# Design review: a minibinder against HesB

A phenylalanine on a strand near the C-terminus marked the binding site on the Fe-S cluster assembly protein HesB from Actinomycetes. It presented both an aromatic side chain and a backbone available for strand pairing.

Target sequence: MLTLTETATTVVKTIVEQDPNTEAAGLRINGEPGAPNLTVAVVAAPEAGDSVVEAEGAKVFLEENAAIALSDKTLDAEVGENGAVSFAIVDNA

Starting binder, 65 residues: SRLMAAVESWKRQLPGKGLLDASVRYDYNRDLYYARVRYIDPRGFTIENRLYENGMIRIIIWRPQ

Co-folded model of the target and the binder:
């Protein structure tokens, strides 16, 4: 199961708060079988079959292949330059 | 050319769906090459995914303007 750092929970909540109908909003991560490539979107709700990772009000939705690929990883975050937010996916310690 | 394979995979996943660019780049601070894709999601966020040659993944998101 993907783990979120305290910083990552704060950052995810911040980026989704810009949508006035954001009660179910989260960061959705998509993958493909056998590929390290991921795509990401800010979404209003999970899609059917998504794994939902929720921590302190932050929501991350994982497409099936992404859930497998990230099962032993940690999502960390930092505030980037020029108002950008940045995430890193790292191995669990 | 695992990085070029990643670039080609993103181009297949994102055709006509807000793709801005995809290429291999160099990160001076980390001294690593990485595959980069940038695109705009349906809500207008600009998203940059990076897959580094050592396997590290970074995701950068900008708010809509």
């Amino acid at each position: 199961m993907l783990t979120l750092t305290e910083t990552a929970t704060t950052v995810v909540k911040t980026i989704v708060e810009q949508d006035p109908n954001t009660e179910a909003a989260g960061l959705r991560i998509n993958g493909e079988p056998g590929a390290p490539n991921l795509t990401v979107a800010v979404v209003a709700a999970p899609e059917a079959g998504d794994s939902v990772v929720e921590a302190e009000g932050a929501k991350v939705f994982l497409e099936e292949n992404a859930a497998i690929a990230l099962s032993d990883k940690t999502l960390d975050a930092e505030v980037g330059e020029n108002g950008a937010v940045s995430f890193a996916i790292v191995d669990n310690a | 050319s695992r990085l070029m394979a990643a670039v080609e995979s993103w181009k297949r996943q994102l055709p006509g769906k807000g793709l801005l660019d995809a290429s291999v780049r160099y990160d001076y601070n980390r001294d690593l090459y990485y595959a980069r894709v940038r695109y705009i999601d349906p809500r207008g966020f600009t998203i940059e995914n990076r897959l580094y040659e050592n396997g590290m993944i970074r995701i950068i998101i900008w708010r809509p303007q």

All structures and binding effects described here were predicted by computation, and none was measured.

The binder's strand 4 paired with that target strand, with binder I57, I59 and I61 forming backbone hydrogen bonds to target I89, F87 and V85, respectively. Binder helix 1 lay against the target loop around N37, while strands 2 and 3 covered the target from P36 to V42 and reached its helix at I15. Each trial altered the baseline, meaning the best design so far, and every substitution was in the binder.

## The central hairpin and the paired strand

Trial 1 made R43->L in the loop between strands 2 and 3, where the arginine formed a salt bridge with target D19. Relative to the baseline, the variant was predicted to bind about the same, and it was not kept. Leucine rested against target V42 and V43, so nonpolar contact may have offset the lost charge pair.

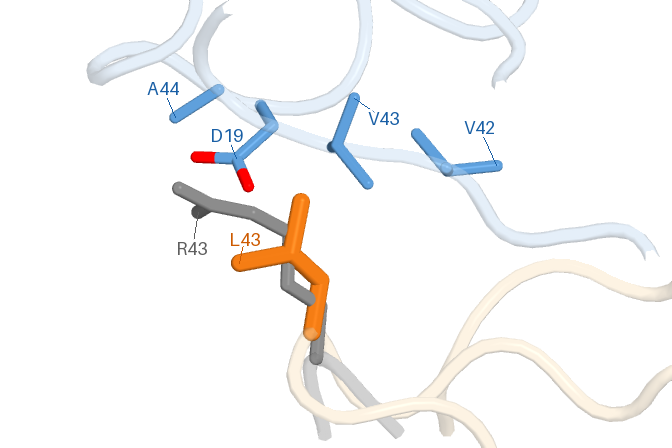
R43->L near target D19, V42 and V43, with the old side chain gray, the new one orange and target residues blue. The close-ups each come from a single predicted structure, whose polar contacts are dashed; the text follows the consensus of the predictions, so the two can differ.

Trial 2 made I59->L + I60->V on strand 4. The I59 side chain contacted target V40, while I60 only grazed target A84 through S86. With this pair, predicted affinity fell, and both isoleucines stayed. L59 kept the strand pairing and added packing against target F87, but binder R58 lost its hydrogen bond to target S86. Altered branching may have disturbed the strand's fit, though neither substitution was tested alone.

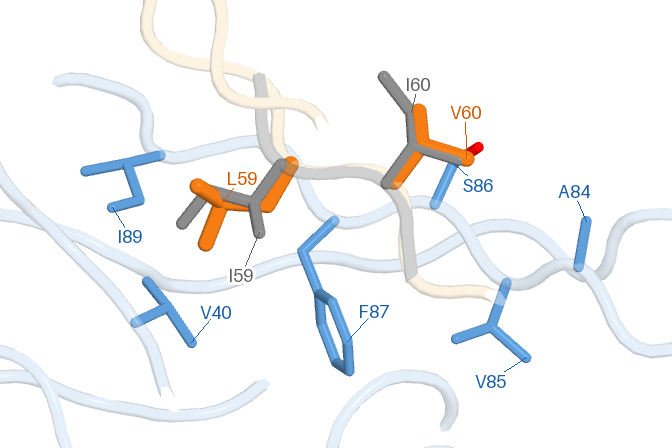
I59->L + I60->V beside target V40, A84 through F87, and I89.

Trial 3 combined Q13->L + I60->L. Q13, on helix 1, lay against target E32, and I60 skimmed the paired target strand. The combination likely favored complex formation in the model and became the baseline. L13 still met target E32, L60 remained peripheral, and binder W62 gained a hydrogen bond to the backbone of target N82. That bond may have helped, but the responsible substitution was unclear.

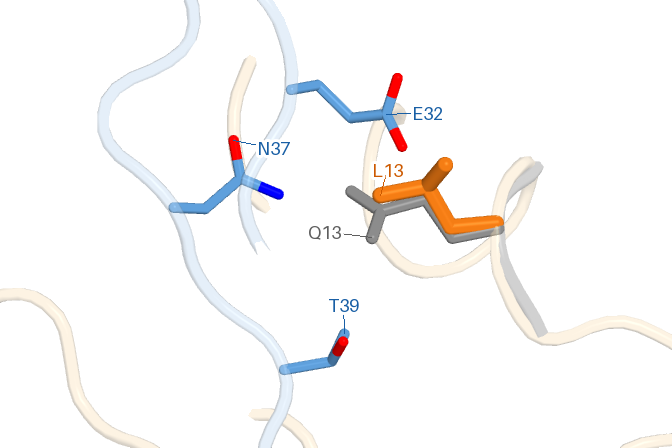
Q13->L with target E32, N37 and T39.

Trial 4 made L13->Q + R63->P, restoring glutamine beside target E32 and replacing an arginine that leaned on target Q18 just beyond strand 4. The variant was predicted to bind better than the baseline, and both substitutions were carried forward. P63 contacted target I15 as well as Q18, binder R43 added a salt bridge to target E23, and binder I61 shifted from target F87 to L27. Proline may have steadied the tail against the target helix, although its effect was not isolated.

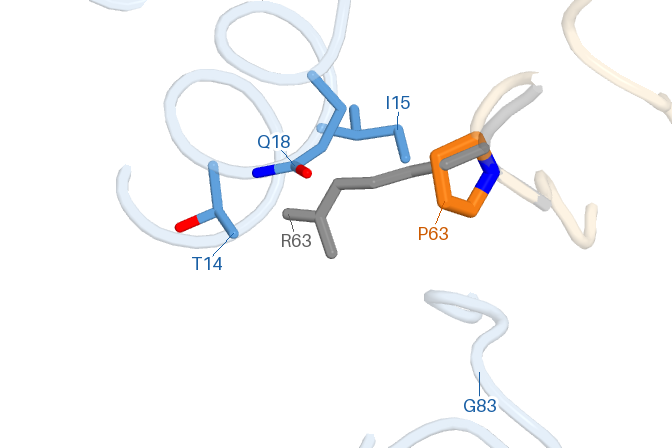
R63->P with target T14, I15, Q18 and G83.

## Helix 1 and the hairpin face

Trial 5 made W10->F on helix 1. The tryptophan lay against target N37 and donated a hydrogen bond to the backbone of target L38. With phenylalanine, computed affinity dropped, so W10 stayed. The new ring contacted target N37 and T39, but the bond to L38 was gone. Loss of the indole donor plausibly outweighed the new polar contacts that the helix made with target E32 and N30.

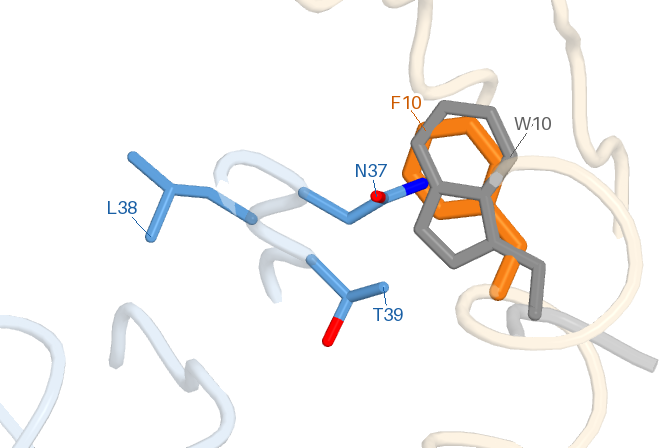
W10->F beside target N37, L38 and T39.

Trial 6 paired R43->M + I47->R. R43 formed salt bridges with target D19 and E23, and I47, on strand 3, brushed target V40. The pair was predicted to strongly disfavor complex formation and was dropped. No reliable bound arrangement emerged. Since position 43 had tolerated leucine, a charge placed near nonpolar target V40 was the likelier problem, though this remained an inference.

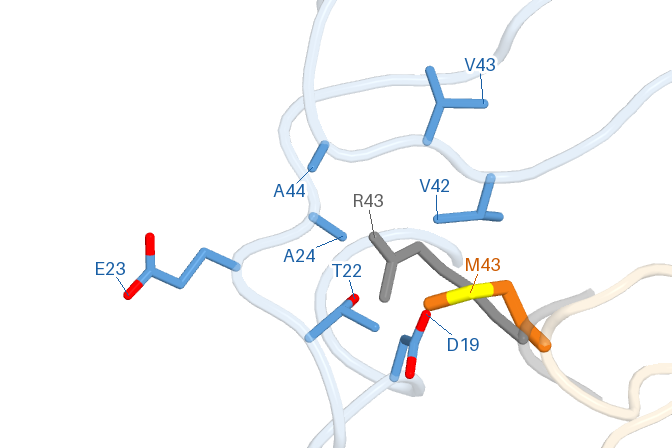
R43->M near target D19, E23, V42 and V43.

Trial 7 made W10->T + R43->Y, replacing both the donor to target L38 and the partner of target D19 and E23. Modelled binding was far worse than for the baseline, which stood. T10 hydrogen-bonded to target N37 instead, and Y43 lay across target D19, E23, V42 and V43 without salt bridges. Binder A6 and L14 also lost packing, suggesting a loosened helix on top of the lost charge pairing.

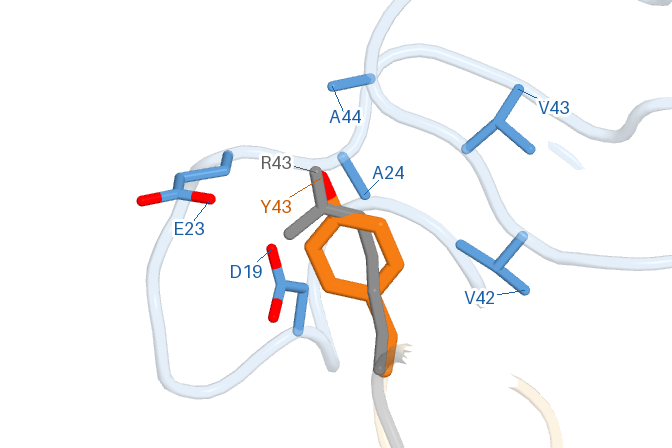
R43->Y among target D19, E23, V42 and V43.

Trial 8 made D41->W + F45->T on either side of the hairpin loop. D41 touched target A41 and bonded to the backbone of target V42, while F45 covered target I15, Q18, D19 and V42. Predicted affinity fell steeply, and the pair was discarded. W41 kept only the contact with A41, and T45 scarcely reached Q18. Either the missing hydrogen bond or the uncovered patch could have contributed.

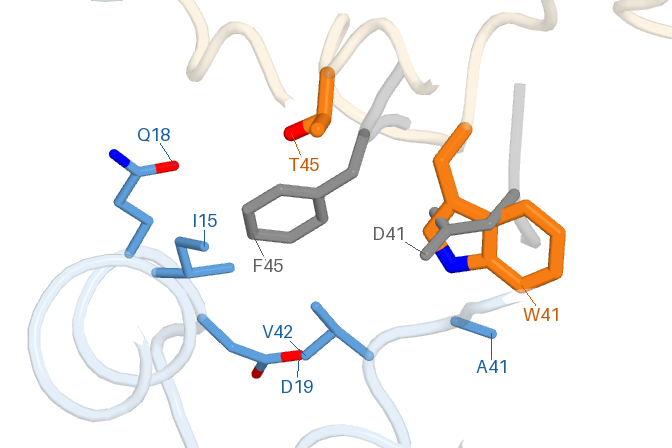
D41->W + F45->T with target I15, Q18, D19, A41 and V42.

Trial 9 made S9->Y, replacing a helix 1 serine hydrogen-bonded to target N37. In the model this likely disfavored complex formation, so serine remained. Tyrosine settled against target E32 and N37, while binder A6, W10 and Q13 lost their packing on that same loop. The bulky ring apparently displaced its neighbors.

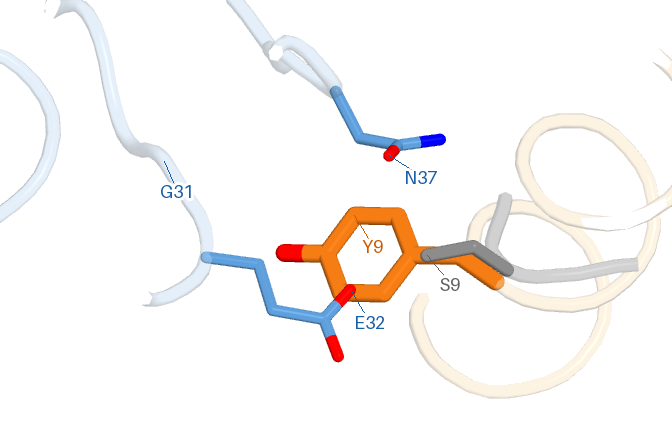
S9->Y beside target G31, E32 and N37.

Trial 10 combined R2->E + W10->Y on helix 1. R2 had only glancing contact with target P36, whereas W10 engaged target N37 and L38. Compared with the baseline, the variant was expected to bind worse and was set aside. E2 made no lasting contact, and Y10 met target N37 and T39 without bonding to L38. The resemblance to W10->F suggested that tyrosine's hydroxyl could not stand in for the indole donor, although R2->E may have contributed.

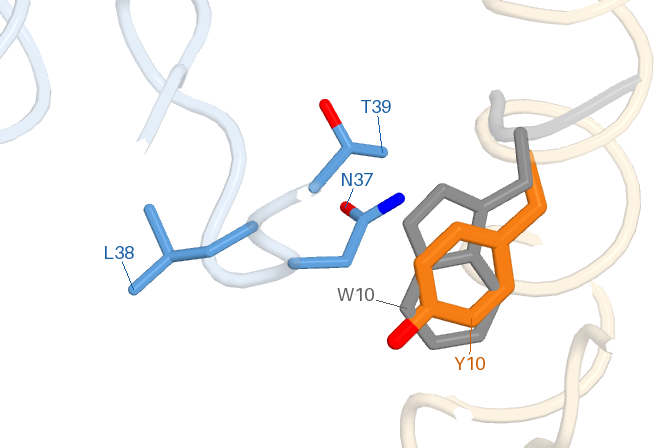
W10->Y with target N37, L38 and T39.

Trial 11 made A6->V on helix 1, where alanine touched target N37 and hydrogen-bonded to it through the binder backbone. Computed affinity stayed about where it was, and alanine was retained. Valine kept the packing but not the hydrogen bond, so a little extra bulk seemed to be tolerated without benefit.

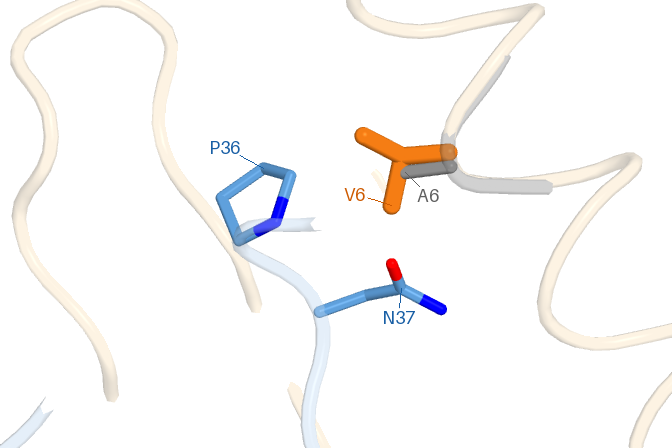
A6->V next to target P36 and N37.

## The sheet's nonpolar center and its flanks

Trial 12 made N49->V on strand 3, where asparagine hydrogen-bonded to the backbone of target L38. The substitution was predicted to favor complex formation and joined the baseline. Valine itself only brushed target L38 and V40, but binder I57 gained packing against target L38, and binder I59 against target F87 and I89. A nonpolar, strand-favoring residue probably let the neighboring strand seat more closely, repaying the lost bond.

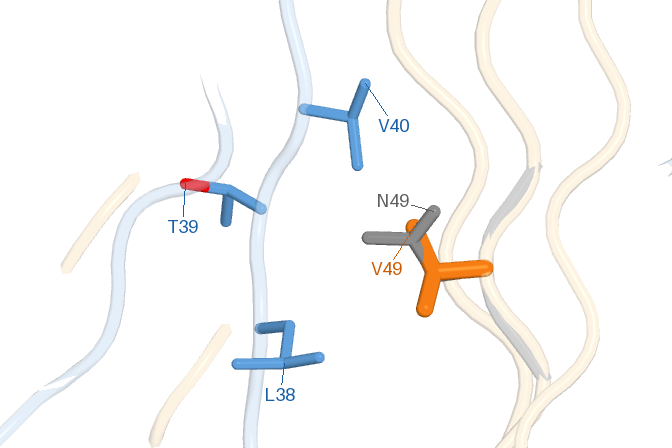
N49->V beside target L38, T39 and V40.

Trial 13 made I59->F + P63->V. I59 now sat among target V40, F87 and I89, and P63 against target I15 and Q18. Predicted binding was worse than for the baseline, so neither was kept. F59 reached target L75 but gave up I89, and V63 lost target I15. A poorer central fit or a more flexible tail could have explained the decline.

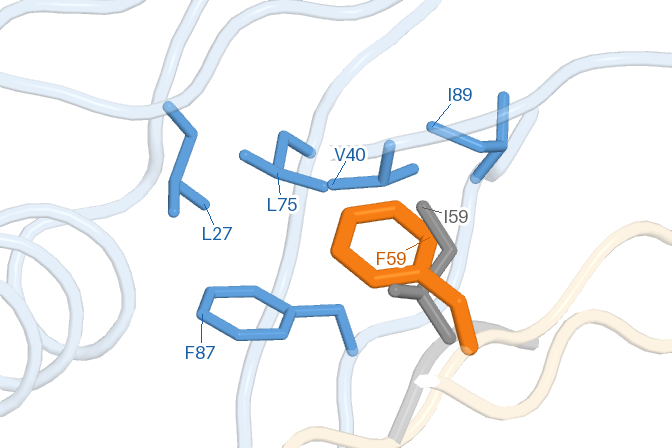
I59->F among target L27, V40, L75, F87 and I89.

Trial 14 paired S9->T + I59->R. S9 by then only grazed target N37, while I59 contacted target V40, F87 and I89. With these substitutions, expected affinity dropped sharply, and the baseline stood. The binder could not be placed on the target with confidence. Burying a charge among nonpolar side chains seemed a likelier cause than the modest change at position 9, though the two were not separated.

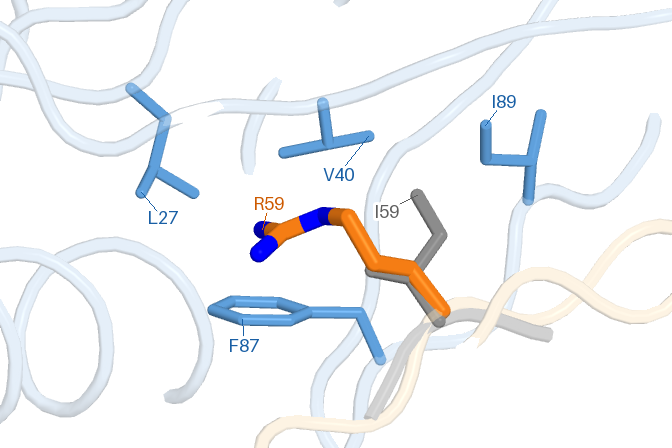
I59->R laid onto the earlier design's pose, with target L27, V40, F87 and I89.

Trial 15 made A6->N + F45->L. The A6 backbone bonded to target N37, and F45 spanned target I15, Q18, D19 and V42. In the model the pair strongly disfavored complex formation, and it was rejected. N6 preserved the backbone bond, but L45 retained only V42, and binder I61 lost target I15 and L27. As in trial 8, the results suggested that a smaller residue at position 45 left the target helix poorly covered.

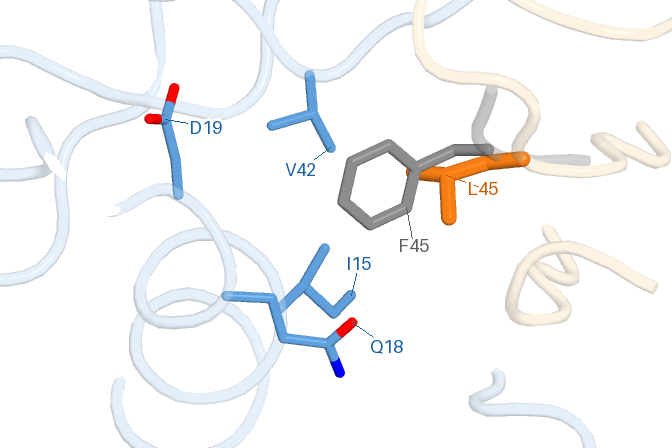
F45->L with target I15, Q18, D19 and V42.

Trial 16 made W10->L + Y39->L, on helix 1 and strand 2. The original side chains hydrogen-bonded to the backbones of target L38 and V40, respectively. The variant was predicted to bind far worse than the baseline and was dropped. L10 touched only target N37, L39 had no stable partner, and binder D41 lost its hold on target A41 and V42. Leucine side chains cannot form hydrogen bonds, which probably undid the polar anchoring along this stretch.

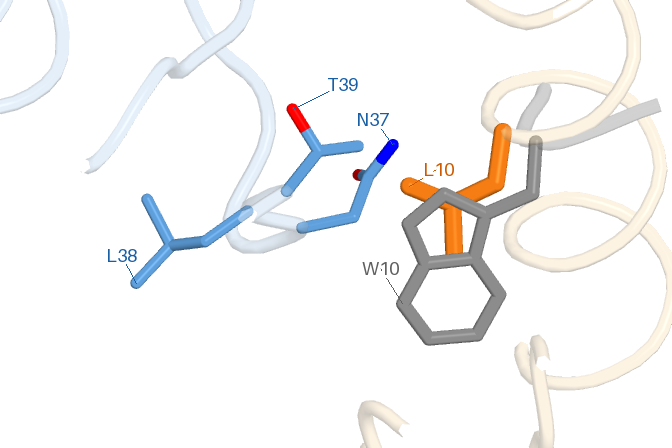
W10->L beside target N37, L38 and T39.

Trial 17 combined N29->D + L60->I. N29 sat in a loop without persistent target contact, and L60 skimmed target V85 and S86. Predicted affinity held roughly steady, and the baseline was unchanged. Both new residues were as peripheral as the old ones. Binder W62 lost its bond to target N82, which cast doubt on that bond as the explanation for trial 3.

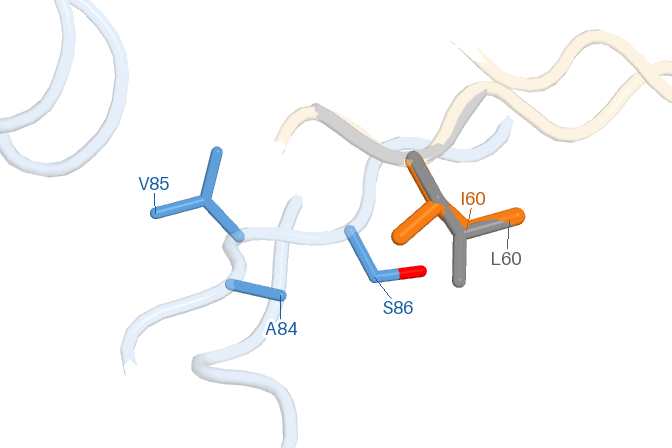
L60->I with target A84, V85 and S86.

## The whole interface

The best design came from trial 12 and differed from the start by N49->V + I60->L + R63->P. It was predicted to bind far better than the starting binder, with a confidently modelled interface.

Final sequence: SRLMAAVESWKRQLPGKGLLDASVRYDYNRDLYYARVRYIDPRGFTIEVRLYENGMIRILIWPPQ

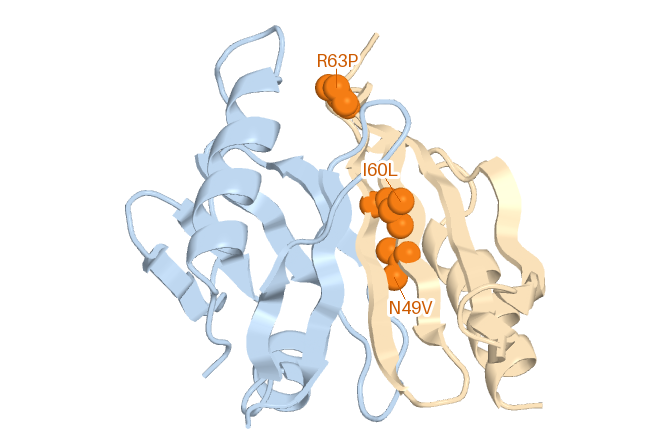
The final complex, with the target pale blue, the binder pale orange and side chains that differ from the start as orange spheres.

The predictions favored a binder whose I57, I59 and I61 paired with the target strand around F87, with isoleucine at 59 fitting among target V40, F87 and I89. Nearby, they preferred valine to asparagine at binder position 49, the only gain traced to a single substitution. They also favored side chains able to hydrogen-bond to the backbone of target L38, V40 and V42. The evidence was clearest for binder W10, since Y39 and D41 were changed only alongside other residues. Against the target helix, the preferred design placed a broad aromatic ring at binder position 45 and proline at 63.

Binder positions 6, 29, 43 and 60 tolerated some change. Predicted binding suffered with a bulky ring at 9 and in every variant that replaced W10, F45 or I59. Arginine at 47 or 59, facing the nonpolar surface around target V40, appeared especially worth avoiding, as neither variant carrying it could be placed reliably on the target.